The surface this binder covered was a largely hydrophobic patch on a bacterial ArsR family transcriptional regulator. Part of it was an N-terminal helix bearing isoleucines and a glutamate, and beside that lay a leucine-rich stretch where another helix ran into a loop. The binder, a 77-residue miniprotein, faced it with a beta sheet.

The target sequence was: MSIERIIQEEARLTILKELMKQPNKALTSEAVRRFLLDFLLIDKPREWVEAQFQYLADLAAVDVIPAGTVKIARLTERGELHLSGHVSIAGVQRPGRV

The starting binder was: SNITADEFKARVNEIARTVPPAQRADAVRRLAQRYRLRVVEMPGSFFIDVGDERVRVIVSDEGEIIVAIRKKPPGEQ

A model of the two together, with the target as the first chain:
């Protein structure tokens, strides 16, 4: 697996995990960009993050909502099922056992 | 041991040039252990504290290595 694919698949899992932690299951692309930089040292522009949102939306793992200059991702039931291990979403790192 | 994050990166880049691909992850781990650095391992990845900086080393299945360095913010985590 290439480095870029490793980073993309990890970022996609991280997005689902961080959305799950939110009371409304949603985060802005800027909040996600900051989290990836600060905690995973993934230094990617907001548009790269929004491309990950679109990838997840195309696979029904999130809904994407435009919000001015940013986008909001909101976790779907299918995204939650990936986190619990009941569904395997292609191109997303597998969740670890809890 | 007194190693800087830039020196650690240079050593890791040397591993990428001199160590066979299948042994590179172990070589990175041993390097961090030699300098008694705090390491958190994740699949394909090492997070290493070097002074006030955080270093991430990604090692692909094919042995490709990427190193990122960030200064820790005050009150990080």
């Amino acid at each position: 697996m290439s480095i870029e694919r490793i980073i993309q698949e990890e970022a996609r899992l991280t997005i689902l995990k961080e959305l799950m932690k939110q009371p409304n299951k949603a985060l802005t692309s800027e909040a996600v960009r900051r989290f990836l930089l600060d905690f995973l040292l993934i230094d990617k522009p907001r548009e790269w993050v929004e491309a990950q949102f679109q990838y997840l939306a195309d696979l029904a793992a999130v809904d994407v909502i435009p919000a001015g200059t940013v986008k909001i991702a909101r976790l779907t039931e299918r995204g939650e099922l990936h986190l619990s291990g009941h569904v395997s979403i292609a191109g997303v790192q597998r969740p670890g056992r809890v | 041991s007194n190693i800087t994050a830039d020196e650690f990166k240079a050593r890791v880049n040397e591993i990428a040039r001199t160590v066979p691909p299948a042994q590179r992850a172990d070589a990175v781990r041993r390097l961090a252990q030699r300098y008694r650095l705090r390491v958190v391992e994740m699949p394909g990845s090492f997070f290493i504290d070097v002074g006030d900086e955080r270093v991430r080393v990604i090692v692909s299945d094919e042995g490709e290595i990427i190193v990122a360095i960030r200064k820790k913010p005050p009150g990080e985590q």

All the structures and outcomes here were predicted by computer, and none was checked in the laboratory. Every change was made in the binder, each time on the best design so far.

We began with Phe47Arg, on the second strand, where the phenylalanine rested against the target's Leu40. In our computational screen, this change was predicted to weaken binding. No reliable bound structure emerged, but a charged side chain was presumably a poor partner for leucine.

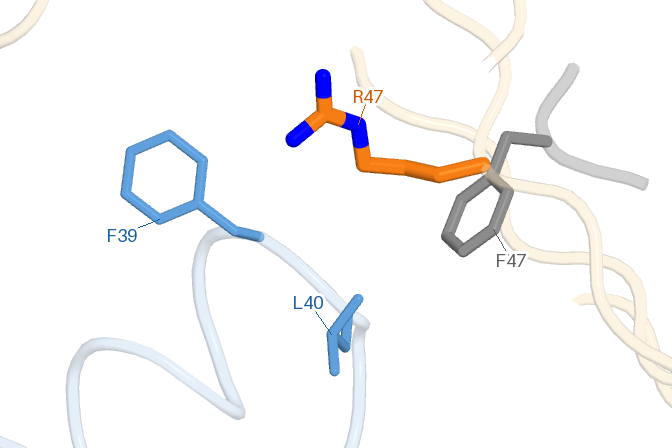
Phe47Arg near the target's Phe39 and Leu40, with the old side chain in gray, the new one in orange and target residues in blue. Throughout, dashed lines are the polar contacts of just the one model drawn; some don't hold up in repeat predictions, and the text doesn't count them.

Arg70Pro, on the fourth strand, replaced an arginine lying against the target's Leu37 and Leu41. This variant was expected to bind less avidly than the starting design. Its contacts were uncertain, though proline lacks both arginine's reach and the backbone NH that strands use for pairing.

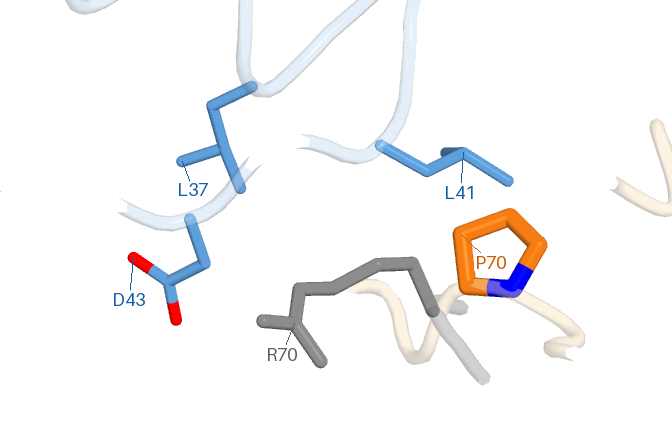
Arg70Pro beside the target's Leu37, Leu41 and Asp43.

Next came Val55Trp, on the third strand, where the valine only grazed the target's Leu41. The modelled complex was likely far looser than the original. The binder could not be placed with confidence, perhaps because the bulky indole disturbed its own packing.

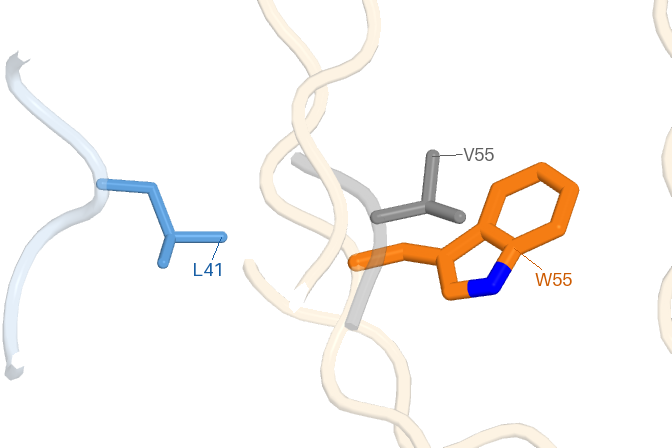
Val55Trp with the target's Leu41.

One position back, Arg54Trp replaced an arginine that leaned on the same target leucine. Predicted affinity declined from that of the start. There was no dependable structure to inspect, but a rigid ring may have fitted less well than a flexible, polar chain.

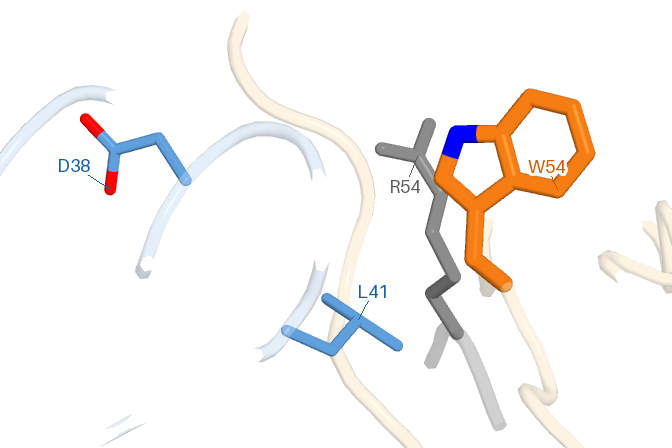
Arg54Trp near the target's Asp38 and Leu41.

Phe47Trp enlarged the ring that met the target's Leu40. The screen predicted weaker binding. The new contacts were unresolved, but since tryptophan is also aromatic, size was a plausible cause.

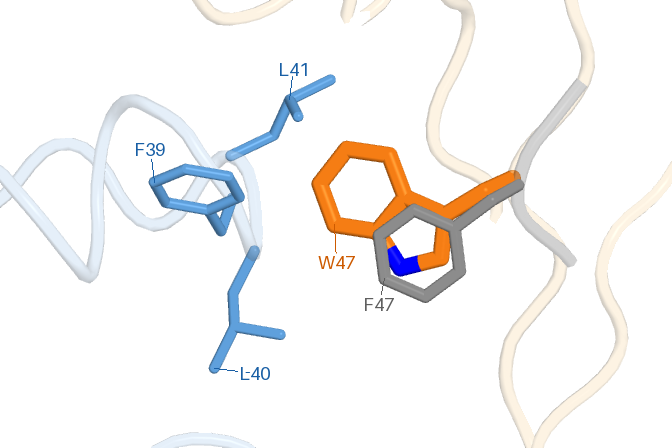
Phe47Trp, overlaid on the earlier design's pose, with the target's Phe39, Leu40 and Leu41.

Glu62Ser shortened a loop residue that hydrogen-bonded to the backbone of the target's Met1. This binder was expected to hold the target less avidly than the starting one. Its placement was unclear, although serine may simply have been too short to make that bond.

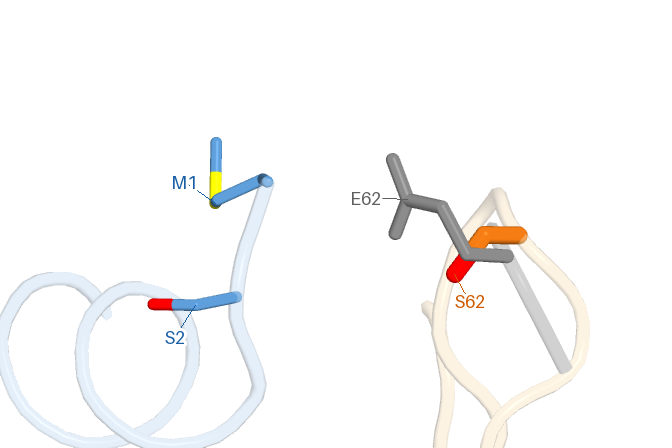
Glu62Ser near the target's Met1 and Ser2.

Ala68Gly removed a fourth-strand methyl group that just brushed the target's Leu41. The resulting complex was predicted to be looser. No trustworthy arrangement was found, and with so little contact at stake, glycine's tendency to destabilize strands seemed the likelier reason.

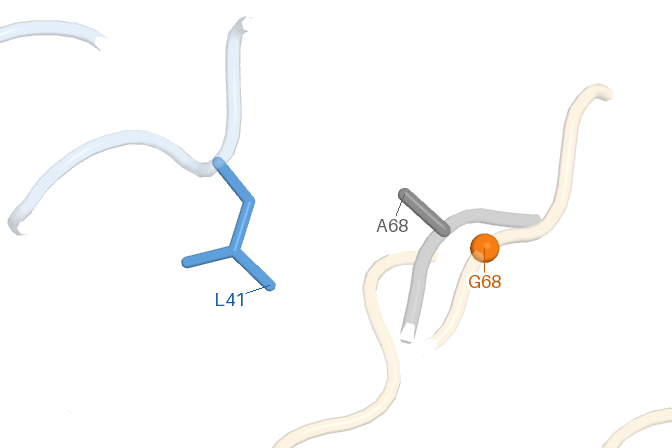
Ala68Gly, overlaid on the earlier design's pose, with the target's Leu41.

Arg56Lys altered a third-strand residue that formed a salt bridge with the target's Glu10, hydrogen-bonded to its Leu40 backbone and touched its Leu41. Computed affinity improved greatly, and this became the best design so far. Lysine kept those same interactions. Elsewhere, the binder's Pro43 met the target's Gln93, its Phe47 reached the target's Glu10, and its Asp61 made a backbone-to-backbone hydrogen bond with the target's Met1. The smaller charged group may have let the whole sheet settle more snugly.

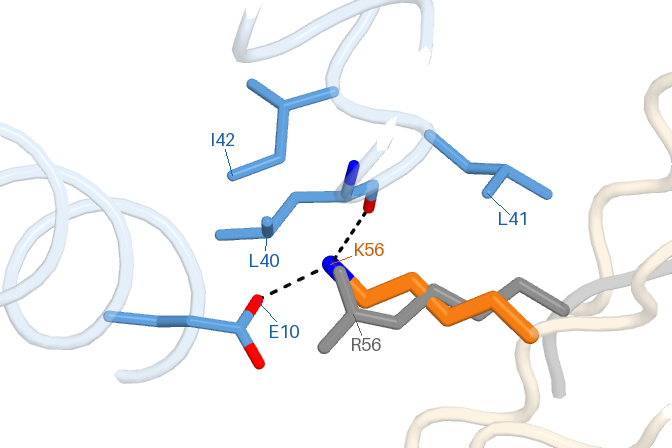
Arg56Lys among the target's Glu10, Leu40, Leu41 and Ile42.

With that lysine in place, Ile58Val trimmed a third-strand side chain that sat against the target's Ile3, Ile6 and Ile7. Our screen predicted stronger binding, and the valine was carried forward too. It touched Ile3 and Ile6 but no longer Ile7, while the binder's Phe47 lost contact with the target's Glu10. Those losses did not explain the gain.

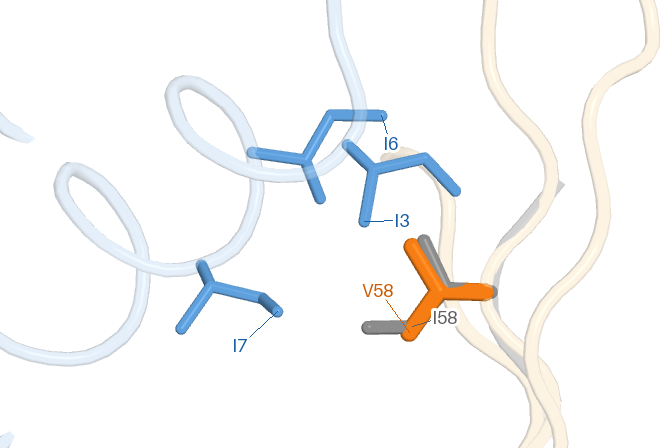
Ile58Val facing the target's Ile3, Ile6 and Ile7.

Further along that strand, Ser60Arg replaced a serine tucked against the target's Ser2 and Ile3. The variant was expected to bind far less avidly than the best design so far. It gave no convincing bound structure, possibly because arginine found too little room beside the target's N-terminus.

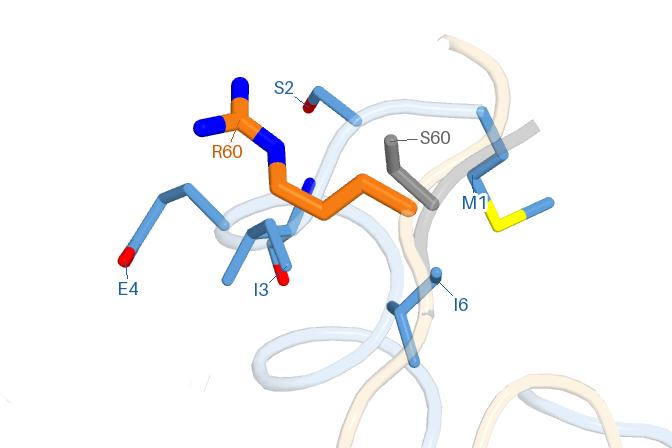
Ser60Arg, overlaid on the earlier design's pose, with the target's Met1, Ser2, Ile3, Glu4 and Ile6.

Met42Tyr was on the first strand, where the methionine made only glancing contact with the target's Gln93. The modelled complex was likely much looser. Yet tyrosine reached the target's Leu13, Gln93, Pro95 and Gly96. The contacts did not account for the decline, a reminder that touching more of a target need not help.

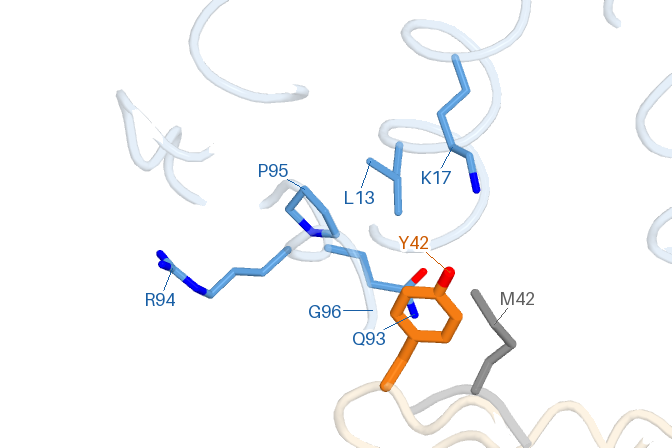
Met42Tyr with the target's Leu13, Lys17 and Gln93 through Gly96.

Arg54Phe returned to the arginine lying on the target's Leu41. Predicted affinity fell sharply from that of the best design so far. The geometry was uncertain, but both aromatics tried here had now fared poorly, suggesting that arginine's charge, flexibility or hydrogen bonding mattered.

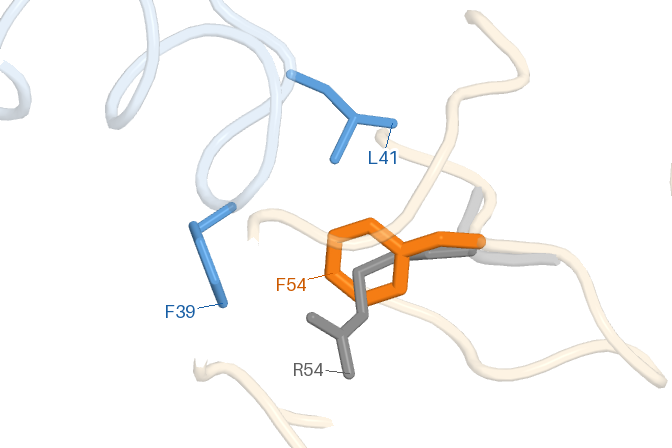
Arg54Phe, overlaid on the earlier design's pose, with the target's Phe39 and Leu41.

Asn13Glu lay in the binder's first helix, where the asparagine had no lasting contact with the target. The screen predicted essentially unchanged binding, and the change was not kept. Glutamate likewise stayed clear of the target, which probably explained the result, although the binder's Phe47 regained its contact with the target's Glu10.

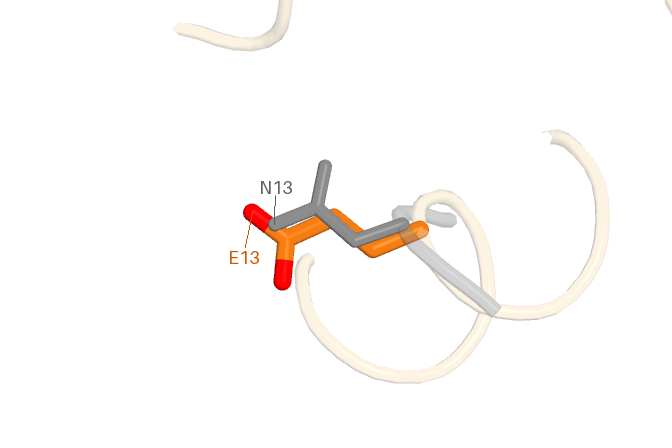
Asn13Glu, with no target residue near enough to be drawn.

Glu76Arg reversed the charge of a residue in the binder's tail that rested on the target's Phe39. This variant was expected to bind about as avidly as the best design so far, so the glutamate stayed. Arginine touched the same ring, suggesting that the sign of the charge mattered little there.

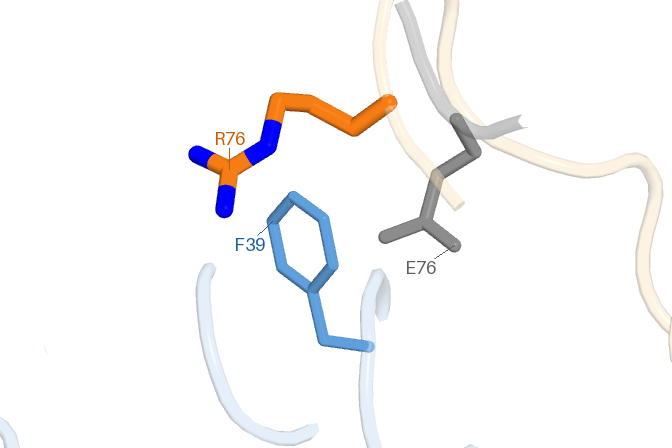
Glu76Arg beside the target's Phe39.

Phe47Leu put a branched aliphatic side chain in place of the ring against the target's Leu40. The complex was predicted to be tighter, and leucine joined the changes carried forward. It kept the Leu40 contact, while the binder's Arg54 gained a hydrogen bond to the target's Phe39 backbone and its Lys56 now also packed against Leu40. The binder's Ala68 lost touch with the target's Leu41. Taken with arginine and tryptophan, this suggested that the position suited a hydrophobic side chain of modest size.

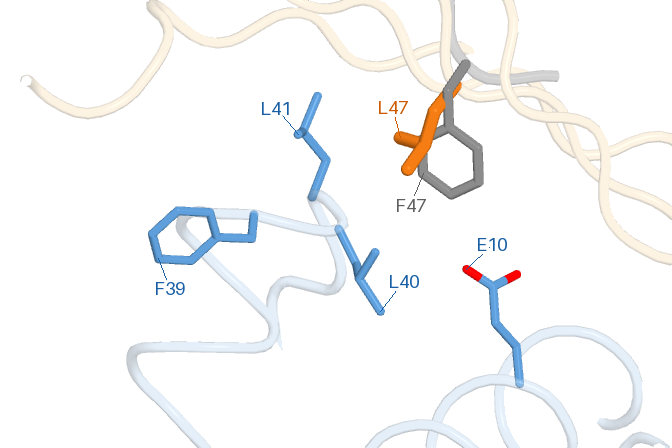
Phe47Leu with the target's Glu10, Phe39, Leu40 and Leu41.

Ser60Leu placed a hydrophobic residue where the serine met the target's Ser2 and Ile3. Computed affinity dropped steeply. The new contacts could not be established, but leucine and arginine differ so much in chemistry that their bulk was the likely shared problem.

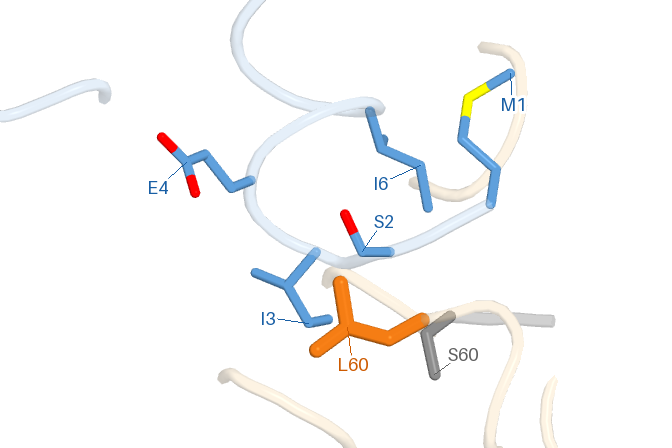
Ser60Leu, overlaid on the earlier design's pose, with the target's Met1, Ser2, Ile3, Glu4 and Ile6.

Ser45Met, on the second strand, replaced a serine that hydrogen-bonded to the target's Glu10. In our screen, it was predicted to weaken binding greatly. No clear binding mode emerged, though methionine has no hydroxyl to offer the carboxylate and may also have crowded it.

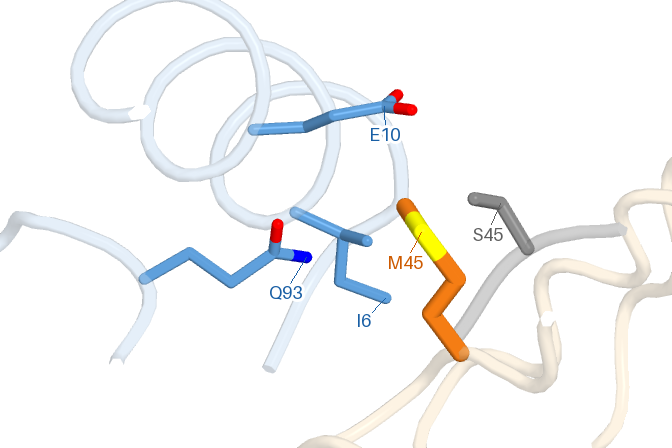
Ser45Met near the target's Ile6, Glu10 and Gln93.

Val58Ile restored the original residue where valine touched the target's Ile3 and Ile6. This binder was expected to bind about as avidly as the best design so far, and valine was retained. Isoleucine recovered the contact with the target's Ile7 without evident benefit. Valine's earlier advantage may therefore have depended on its surroundings, which then included the binder's Phe47.

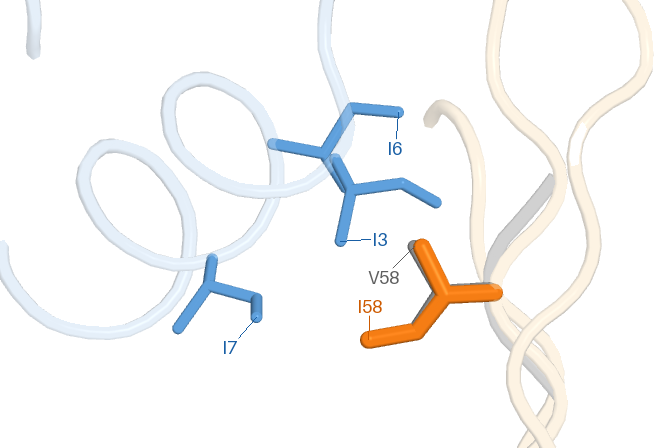
Val58Ile facing the target's Ile3, Ile6 and Ile7.

The best design overall thus carried Phe47Leu, Arg56Lys and Ile58Val. Its interface was modelled with confidence, and it was predicted to bind far better than the start.

Its sequence was: SNITADEFKARVNEIARTVPPAQRADAVRRLAQRYRLRVVEMPGSFLIDVGDERVKVVVSDEGEIIVAIRKKPPGEQ

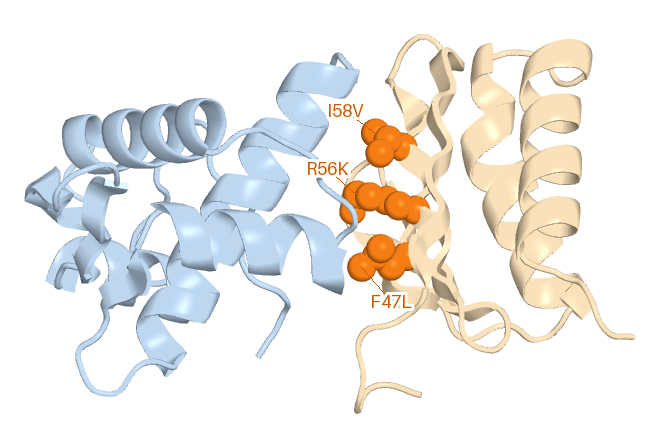
The whole final complex, with the target in pale blue, the binder in pale orange and the side chains from Phe47Leu, Arg56Lys and Ile58Val as orange spheres.

So what did this target want from a binder? The predictions favored a sheet that covered its hydrophobic residues while supplying polar partners for its Glu10. On the binder, that meant lysine at 56 for the salt bridge, serine at 45 for a hydrogen bond, and leucine at 47 against the target's Leu40. Facing the target's isoleucines, they favored valine at 58, with isoleucine comparable in the final setting, and a small serine at 60. They also favored keeping the binder's Arg54 and Arg70 over the target's Leu41, and its Glu62 in the loop near the target's N-terminus. They argued against bulk at binder positions 45 and 60, aromatics at 42, 54 and 55, arginine or tryptophan at 47, and glycine at 68 or proline at 70 in the fourth strand.